# Side-chain changes in a minibinder against a DUF4404 family protein

The binder covered a largely helical surface of its target, a DUF4404 family protein from Pseudomonadota. The surface was rich in leucine, with charged and polar side chains among the nonpolar ones and loops adjoining the helices.

Target sequence, possibly one domain of the protein: MSSDLKKLVDELEVLLIERGGSLDAPARREFEGQIERLRTSIDGADVVRTAWLRKEALQTLASLLSVLTNVITLLK

Starting design, a 94-residue minibinder with two helices: DEDEEDEEDEEEIEEKRQKIILEALEPILKITLSFLSAIFSIIAIYKKKGGGEEAKEEVKKEIRRIIKKAESEIAAAMKRSSKKLEKVEKEAES

Co-folded model of the target and the binder:
């Protein structure tokens, strides 16, 4: 279960590396930061058994979509 | 005197919480991956076709629609997970 989540986070990072060339540098750094926050939250779920930490991982996923709101500016 | 049974019950409840949260994380992450991949593909197609101002506006509209849909689906999944967690909490109190 948790190894499957880590694999999906790895896929997010690969997607950014392979397809993120259209992002400007600040957006790419923000995206990378959100991926690392997500990875940390998932690792914390394995070590610290708290529902609060896992809720933060879900909120980090929602924040990734807010970074994408700026993707539209790449077409200016 | 019987406090050790209560600790074992709390451990079972925590396992139920973890399972619910982990089960919610996987589909939400898959939703995020799917929408991100779609958005990058749309941008790549636009740039390969030489992109015009009219095509640029259609691409922007499609990306906005996709982002809004992704936010809605993720919010719904989070709400369902919260309801399951509330049910586990009520069972623990009973």
């Amino acid at each position: 279960m948790s190894s499957d989540l880590k694999k999906l986070v790895d896929e997010l990072e690969v997607l950014l590396i392979e397809r993120g060339g259209s992002l400007d540098a600040p957006a790419r750094r923000e995206f990378e930061g959100q991926i690392e926050r997500l990875r940390t939250s998932i690792d914390g779920a394995d070590v610290v058994r708290t529902a609060w930490l896992r809720k933060e991982a879900l909120q980090t996923l929602a924040s990734l979509l807010s970074v994408l709101t700026n993707v539209i500016t790449l077409l200016k | 005197d019987e406090d050790e049974e209560d600790e074992e019950d709390e451990e079972e409840i925590e396992e139920k919480r973890q399972k619910i949260i982990l089960e919610a994380l996987e589909p939400i992450l898959k939703i995020t991956l799917s929408f991100l991949s779609a958005i990058f593909s749309i941008i790549a197609i636009y740039k390969k076709k030489g992109g015009g101002e009219e095509a640029k506006e259609e691409v922007k509209k499609e990306i906005r629609r996709i982002i809004k849909k992704a936010e809605s689906e993720i919010a719904a999944a989070m709400k369902r997970s919260s309801k399951k967690l509330e049910k586990v909490e009520k069972e623990a109190e009973s």

All structures and binding outcomes described here were computed, and none was measured. A script chose the changes, and each candidate was built from and compared with the incumbent, the best design up to that point.

## p.Ile43Leu

With p.Ile43Leu, predicted binding was essentially unchanged, and the starting design stayed. The change moved a branch point in a nonpolar side chain of helix 1. Neither design could be placed reliably on the target, so contacts offered no explanation.

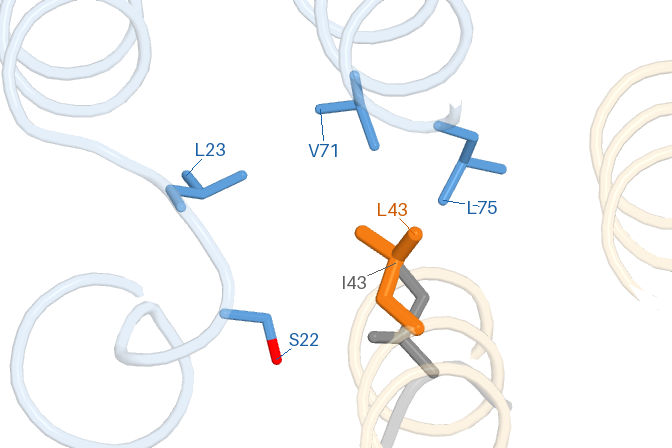
Binder p.Ile43Leu, with the old side chain gray, the new one orange, and target Ser22, Leu23, Val71 and Leu75 blue. Each close-up shows one of several predicted models, with close polar atoms joined by dashes; the discussion ignores those that don't recur across predictions.

## p.Leu22Lys + p.Phe40Ile

The pair p.Leu22Lys + p.Phe40Ile was predicted to weaken binding and was dropped. Helix 1 gained a charge and lost an aromatic ring, perhaps leaving less nonpolar surface for the target. Without a dependable model of either complex, that remained a guess.

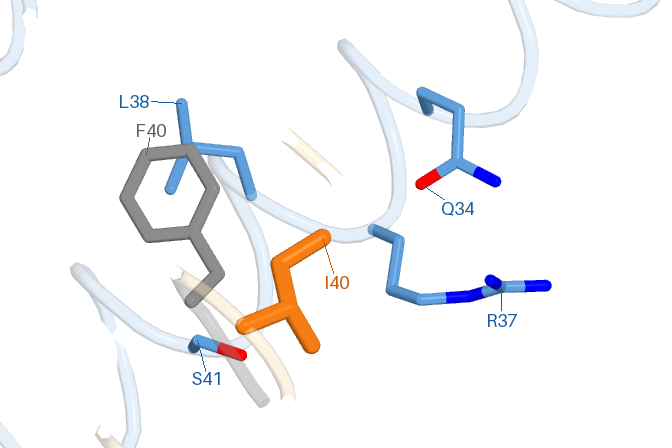
Binder p.Phe40Ile, the old binder overlaid on the new pose, with target Gln34, Arg37, Leu38 and Ser41.

## p.Glu71Asp

Predicted affinity stayed about level with p.Glu71Asp, which was not kept. It shortened an acidic side chain in helix 2 while preserving the charge, and the binder's placement remained uncertain.

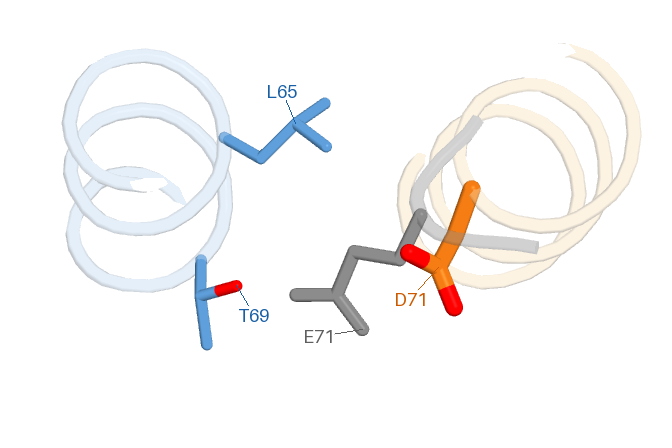
Binder p.Glu71Asp with target Leu65 and Thr69.

## p.Glu26Ile

The change p.Glu26Ile was predicted to strengthen binding, and this candidate became the incumbent. The binder now took a well-defined position, with Ile26 of helix 1 against target Leu5 and Leu8. Burying a carboxylate among leucines is costly, so a hydrocarbon side chain probably suited this patch better.

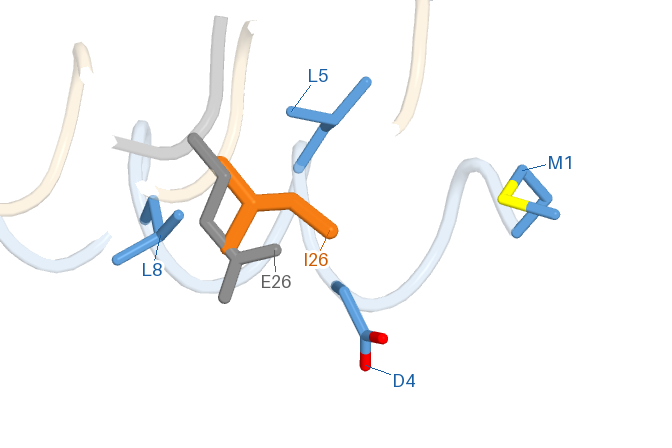
Binder p.Glu26Ile with target Met1, Asp4, Leu5 and Leu8.

## p.Phe35Tyr + p.Ser81Ala

Together, p.Phe35Tyr + p.Ser81Ala were computed to be unfavorable and were discarded. Binder Phe35 in helix 1 had made no consistent contact, and Ser81 in helix 2 had only grazed target Arg54. Adding a hydroxyl at one site and removing one at the other left the complex poorly defined, which those sparse contacts did not explain.

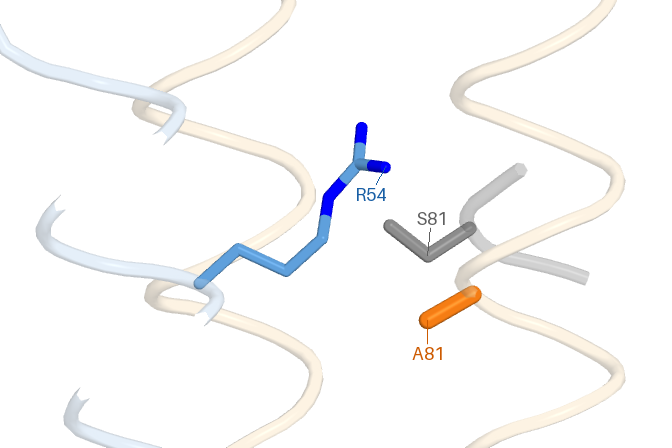
Binder p.Ser81Ala with target Arg54.

## p.Lys60Met + p.Ile63Phe

The candidate carrying p.Lys60Met + p.Ile63Phe was predicted to bind more weakly and was set aside. Both original helix 2 residues had rested on target Ile72, and afterwards no reliable arrangement emerged. The ring may have crowded the site, or the lysine's charge may have mattered.

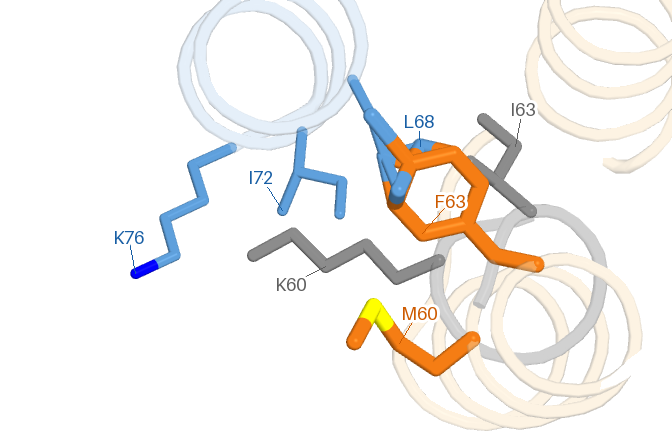
Binder p.Lys60Met + p.Ile63Phe with target Leu68, Ile72 and Lys76.

## p.Glu14Leu + p.Ala70Leu

Predicted affinity was much higher with p.Glu14Leu + p.Ala70Leu, and both were carried forward. Neither original residue had engaged the target consistently. Now Leu14 in helix 1 met target Val47, and Leu70 in helix 2 met target Leu65.

Elsewhere, binder Gln18 reached target Val47, while hydrogen bonds formed from binder Ser37 to target Arg19 and from binder Lys60 to the backbone of target Thr73. Added nonpolar contact plausibly seated both helices better, though neither leucine was tested alone.

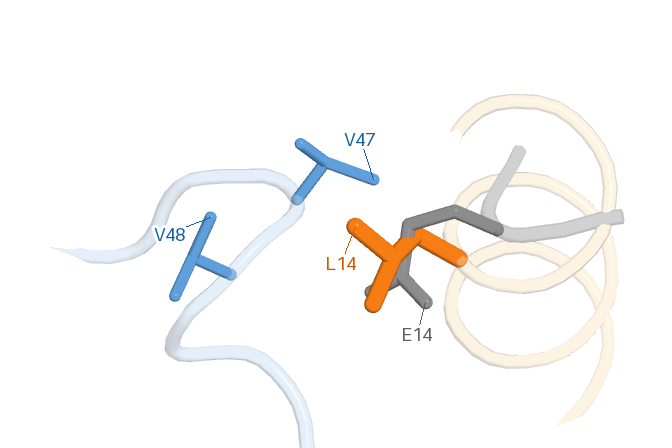
Binder p.Glu14Leu with target Val47 and Val48.

## p.Leu29Ser

With p.Leu29Ser, predicted binding was sharply reduced, so leucine stayed. Leu29 in helix 1 had bridged target Leu8 and Leu61, whereas the serine candidate had no trustworthy placement. A small polar side chain probably left a gap in this nonpolar part of the interface.

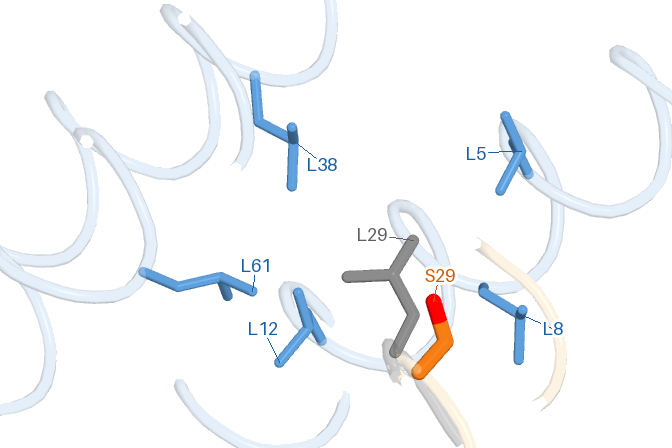
Binder p.Leu29Ser, the variant overlaid on the earlier design's pose, with target Leu5, Leu8, Leu12, Leu38 and Leu61.

## p.Phe40Val

The change p.Phe40Val was computed to be strongly unfavorable and was rejected. Phe40 in helix 1 had nestled among target Leu15, Arg19, Leu23 and Phe31, and with valine the binder's position became uncertain. Valine, although nonpolar, was probably too short to fill the ring's space, and it is also a poorer helix former.

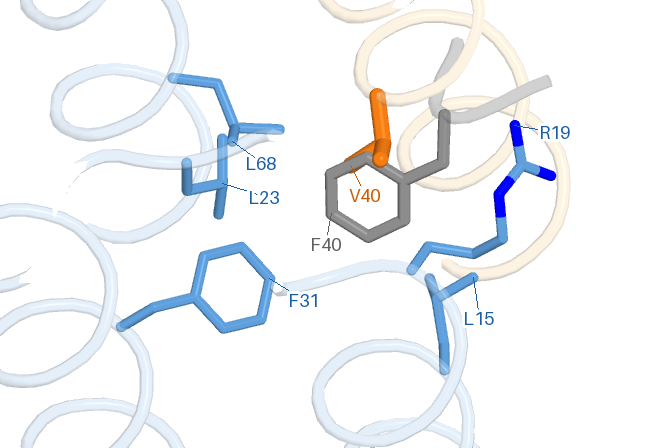
Binder p.Phe40Val with target Leu15, Arg19, Leu23, Phe31 and Leu68.

## p.Ile26Leu + p.Arg64Ala

Predicted affinity was lower for p.Ile26Leu + p.Arg64Ala, and the incumbent stood. In helix 1, Leu26 kept isoleucine's contact with target Asp4 and Leu5 but lost target Leu8. In helix 2, Ala64 gave up arginine's light contact with target Ile72 and Thr73.

Binder Lys60 also lost its hydrogen bond to the target backbone, although binder Tyr46 gained contact with target Lys76. Either change could have loosened the fit.

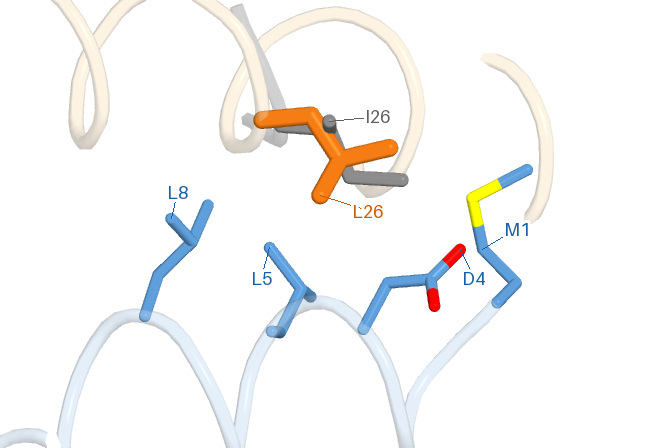
Binder p.Ile26Leu with target Met1, Asp4, Leu5 and Leu8.

## p.Lys56Arg

The p.Lys56Arg candidate was predicted to bind more tightly and became the incumbent. Lys56 in helix 2 had touched only target Lys76, while arginine also reached the neighboring target Leu75. Binder Ile26 gained target Met1, and binder Tyr46 gained target Lys76. Because the charge was preserved, arginine's longer reach and broad, flat tip were the likelier advantage along this loop.

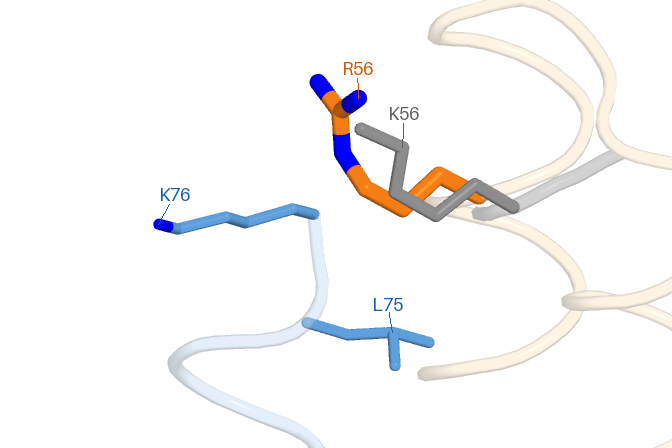
Binder p.Lys56Arg with target Leu75 and Lys76.

## p.Ser82Asp

The change p.Ser82Asp left predicted binding about the same and was not adopted. In helix 2, serine's hydrogen bond to target Arg54 became a salt bridge, while binder Ile26 lost contact with target Leu8. That loss, or the cost of stripping water from the charges, may have offset the new pairing.

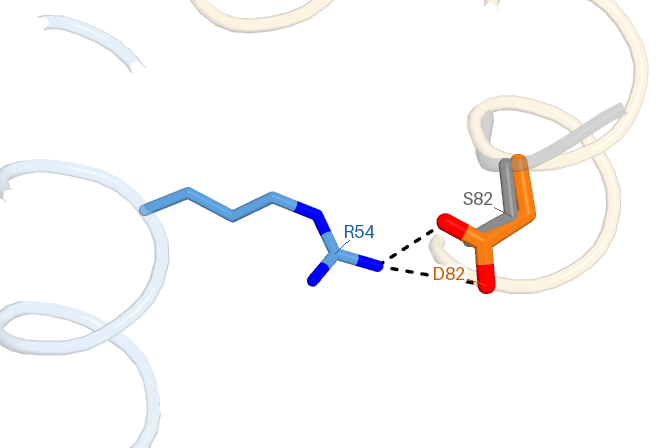
Binder p.Ser82Asp with target Arg54.

## p.Leu33Ile + p.Ile43Leu

Predicted binding was improved by p.Leu33Ile + p.Ile43Leu, and both helix 1 changes entered the incumbent. Binder residue 33 kept target Leu12 and exchanged target Glu11 for Leu8, a better chemical match. Binder residue 43 kept target Ser22 and added Leu75, while binder Leu29 lost target Leu61.

Swapping isomers suggested a gain from shape. The earlier neutral result for p.Ile43Leu came in a design with no settled position, so it could not assign the credit here.

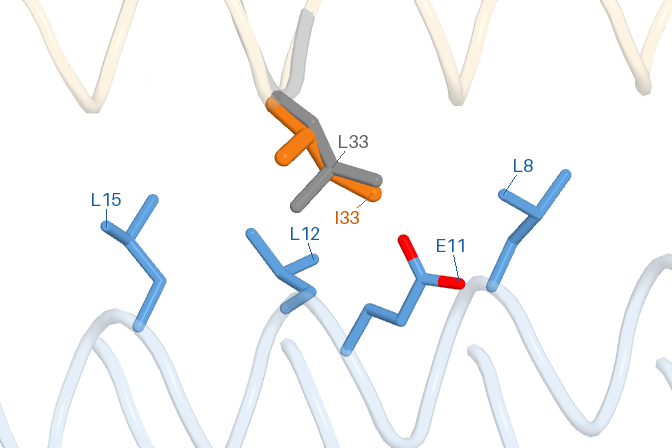
Binder p.Leu33Ile with target Leu8, Glu11, Leu12 and Leu15.

## p.Ala44Gly + p.Lys60Gln

The combination p.Ala44Gly + p.Lys60Gln was computed to be roughly neutral and was not retained. In helix 1, the backbone hydrogen bond from Ala44 to target Ser22 gave way to a faint contact. In helix 2, Gln60 stayed against target Ile72 and Leu75 but left Thr73, moving its hydrogen bond to the backbone of target Ile72.

Binder Ser37 also lost its backbone hydrogen bond to target Arg19. These particular polar contacts therefore seemed dispensable or replaceable.

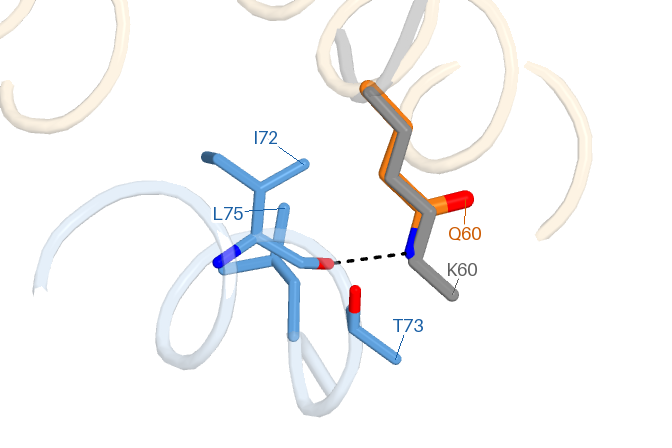
Binder p.Lys60Gln with target Ile72, Thr73 and Leu75.

## p.Gln18Ala

The change p.Gln18Ala was predicted to weaken binding greatly, so glutamine remained. Both side chains at this helix 1 position touched target Val47 and Thr50, so local contacts did not explain the drop.

Farther away, binder Tyr46 lost target Lys76, and binder Lys60 lost its packing and hydrogen bond with target Thr73. Binder Thr32 and Leu43 gained target Leu61 and Val71, respectively. The smaller residue may have let the whole binder shift.

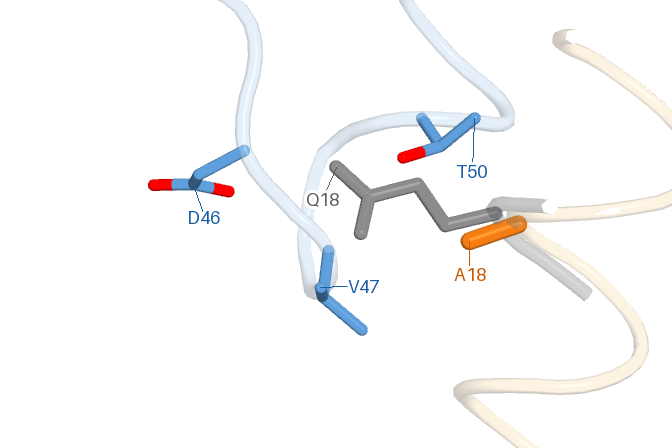
Binder p.Gln18Ala with target Asp46, Val47 and Thr50.

## p.Ile67Val + p.Ser72Lys

Predicted affinity was far lower with p.Ile67Val + p.Ser72Lys, and neither helix 2 change was kept. Binder Ile67 had lain against target Leu65 and Leu68, but valine reached only Leu65. Binder residue 72 made no lasting contact in either form, and binder Tyr46 lost target Lys76. The contacts pointed toward the valine, though this pair alone could not establish that.

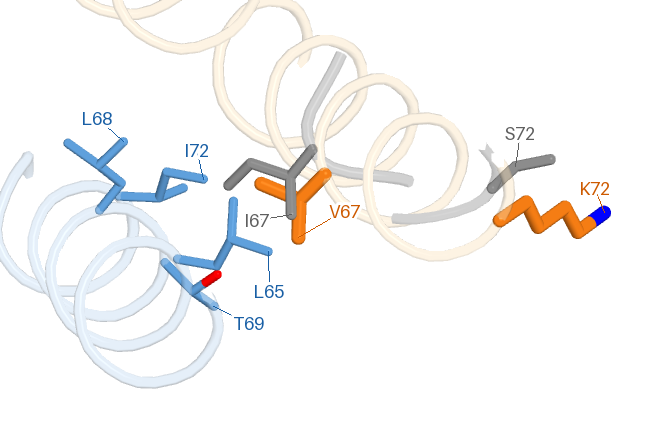
Binder p.Ile67Val + p.Ser72Lys with target Leu65, Leu68, Thr69 and Ile72.

## p.Ile67Val

Alone, p.Ile67Val was computed to be highly unfavorable and was also rejected, showing that it sufficed for a large loss. This time valine touched both target Leu65 and Leu68, yet binder Glu23 lost target Met1 and binder Tyr46 lost target Lys76. Removing a single carbon may have loosened the packing even though the local partners stayed the same.

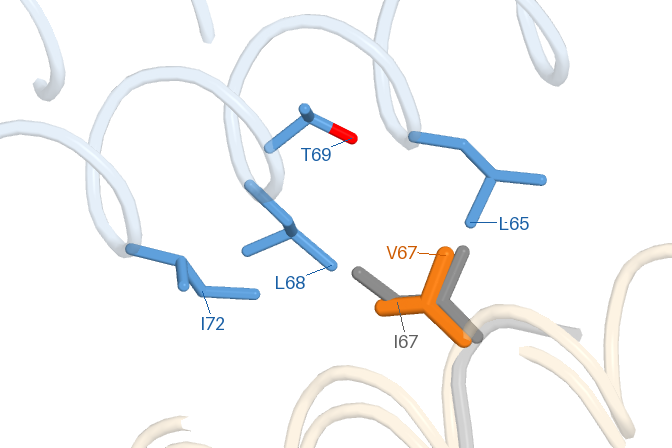
Binder p.Ile67Val with target Leu65, Leu68, Thr69 and Ile72.

## p.Lys47Phe + p.Ile74Tyr

With p.Lys47Phe + p.Ile74Tyr, the candidate was predicted to bind more weakly, and the incumbent held. In helix 1, Phe47 replaced lysine's hydrogen bond to the backbone of target Ser22 with packing against target Ser22 and Leu75. In helix 2, Tyr74 pressed on target Leu58, Leu61 and Leu65, where isoleucine had only skimmed Leu58 and Leu61.

Binder Leu14 and Leu29 regained target Val47 and Leu61, respectively, and binder Ser81 formed a hydrogen bond to target Arg54. However, binder Ala44 lost its backbone hydrogen bond to target Ser22, and binder Tyr46 lost target Lys76. The bulky rings may have gained contact at the expense of overall fit.

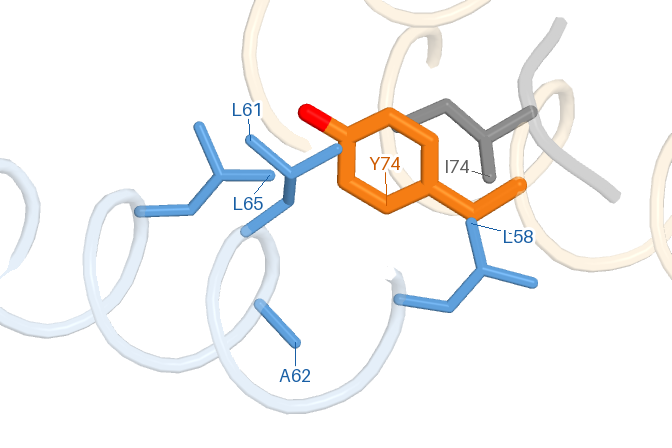
Binder p.Ile74Tyr with target Leu58, Leu61, Ala62 and Leu65.

## The resulting design

The best design combined p.Glu14Leu + p.Glu26Ile + p.Leu33Ile + p.Ile43Leu + p.Lys56Arg + p.Ala70Leu. It was predicted to bind far more tightly than the start, with a confidently modelled interface.

Final sequence: DEDEEDEEDEEEILEKRQKIILEALIPILKITISFLSAIFSILAIYKKKGGGEEAREEVKKEIRRIIKKLESEIAAAMKRSSKKLEKVEKEAES

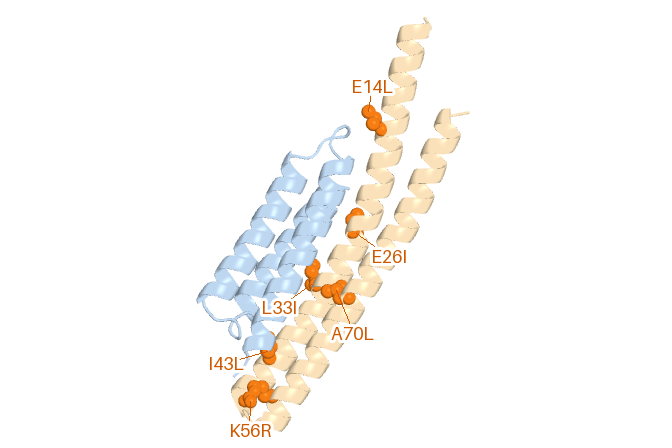
The whole final complex, with the target pale blue, the binder pale orange, and side chains that differ from the start as orange spheres.

## What this target wants from a binder

The predictions favored a closely fitted nonpolar face across both binder helices. On helix 1, Ile26, Leu29 and Ile33 covered the strip formed by target Leu5, Leu8 and Leu12, while the large ring of binder Phe40 sat among target Leu15, Leu16, Arg19, Leu23 and Phe31. On helix 2, Ile63, Ile67 and Leu70 covered target Leu65, Leu68 and Ile72. Binder Leu14 and Leu70 were supported only as a pair, as were Ile33 and Leu43, and the Leu14 contact did not persist in the final model.

Around that face, the predictions favored glutamine at binder position 18, beside target Val47 and Thr50, and arginine at 56, beside target Leu75 and Lys76. Contact between binder Tyr46 and target Lys76 vanished in several unfavorable candidates, although gaining it did not guarantee improvement. Binder serines supplied hydrogen bonds to target Arg19 and Arg54, and a salt bridge to the latter brought no predicted gain.

Above all, the predictions argued against shrinking binder Gln18, Leu29, Phe40 or Ile67. They also disfavored an acidic residue at binder position 26 and, on the weaker evidence of paired changes, new aromatic bulk at 47, 63 or 74.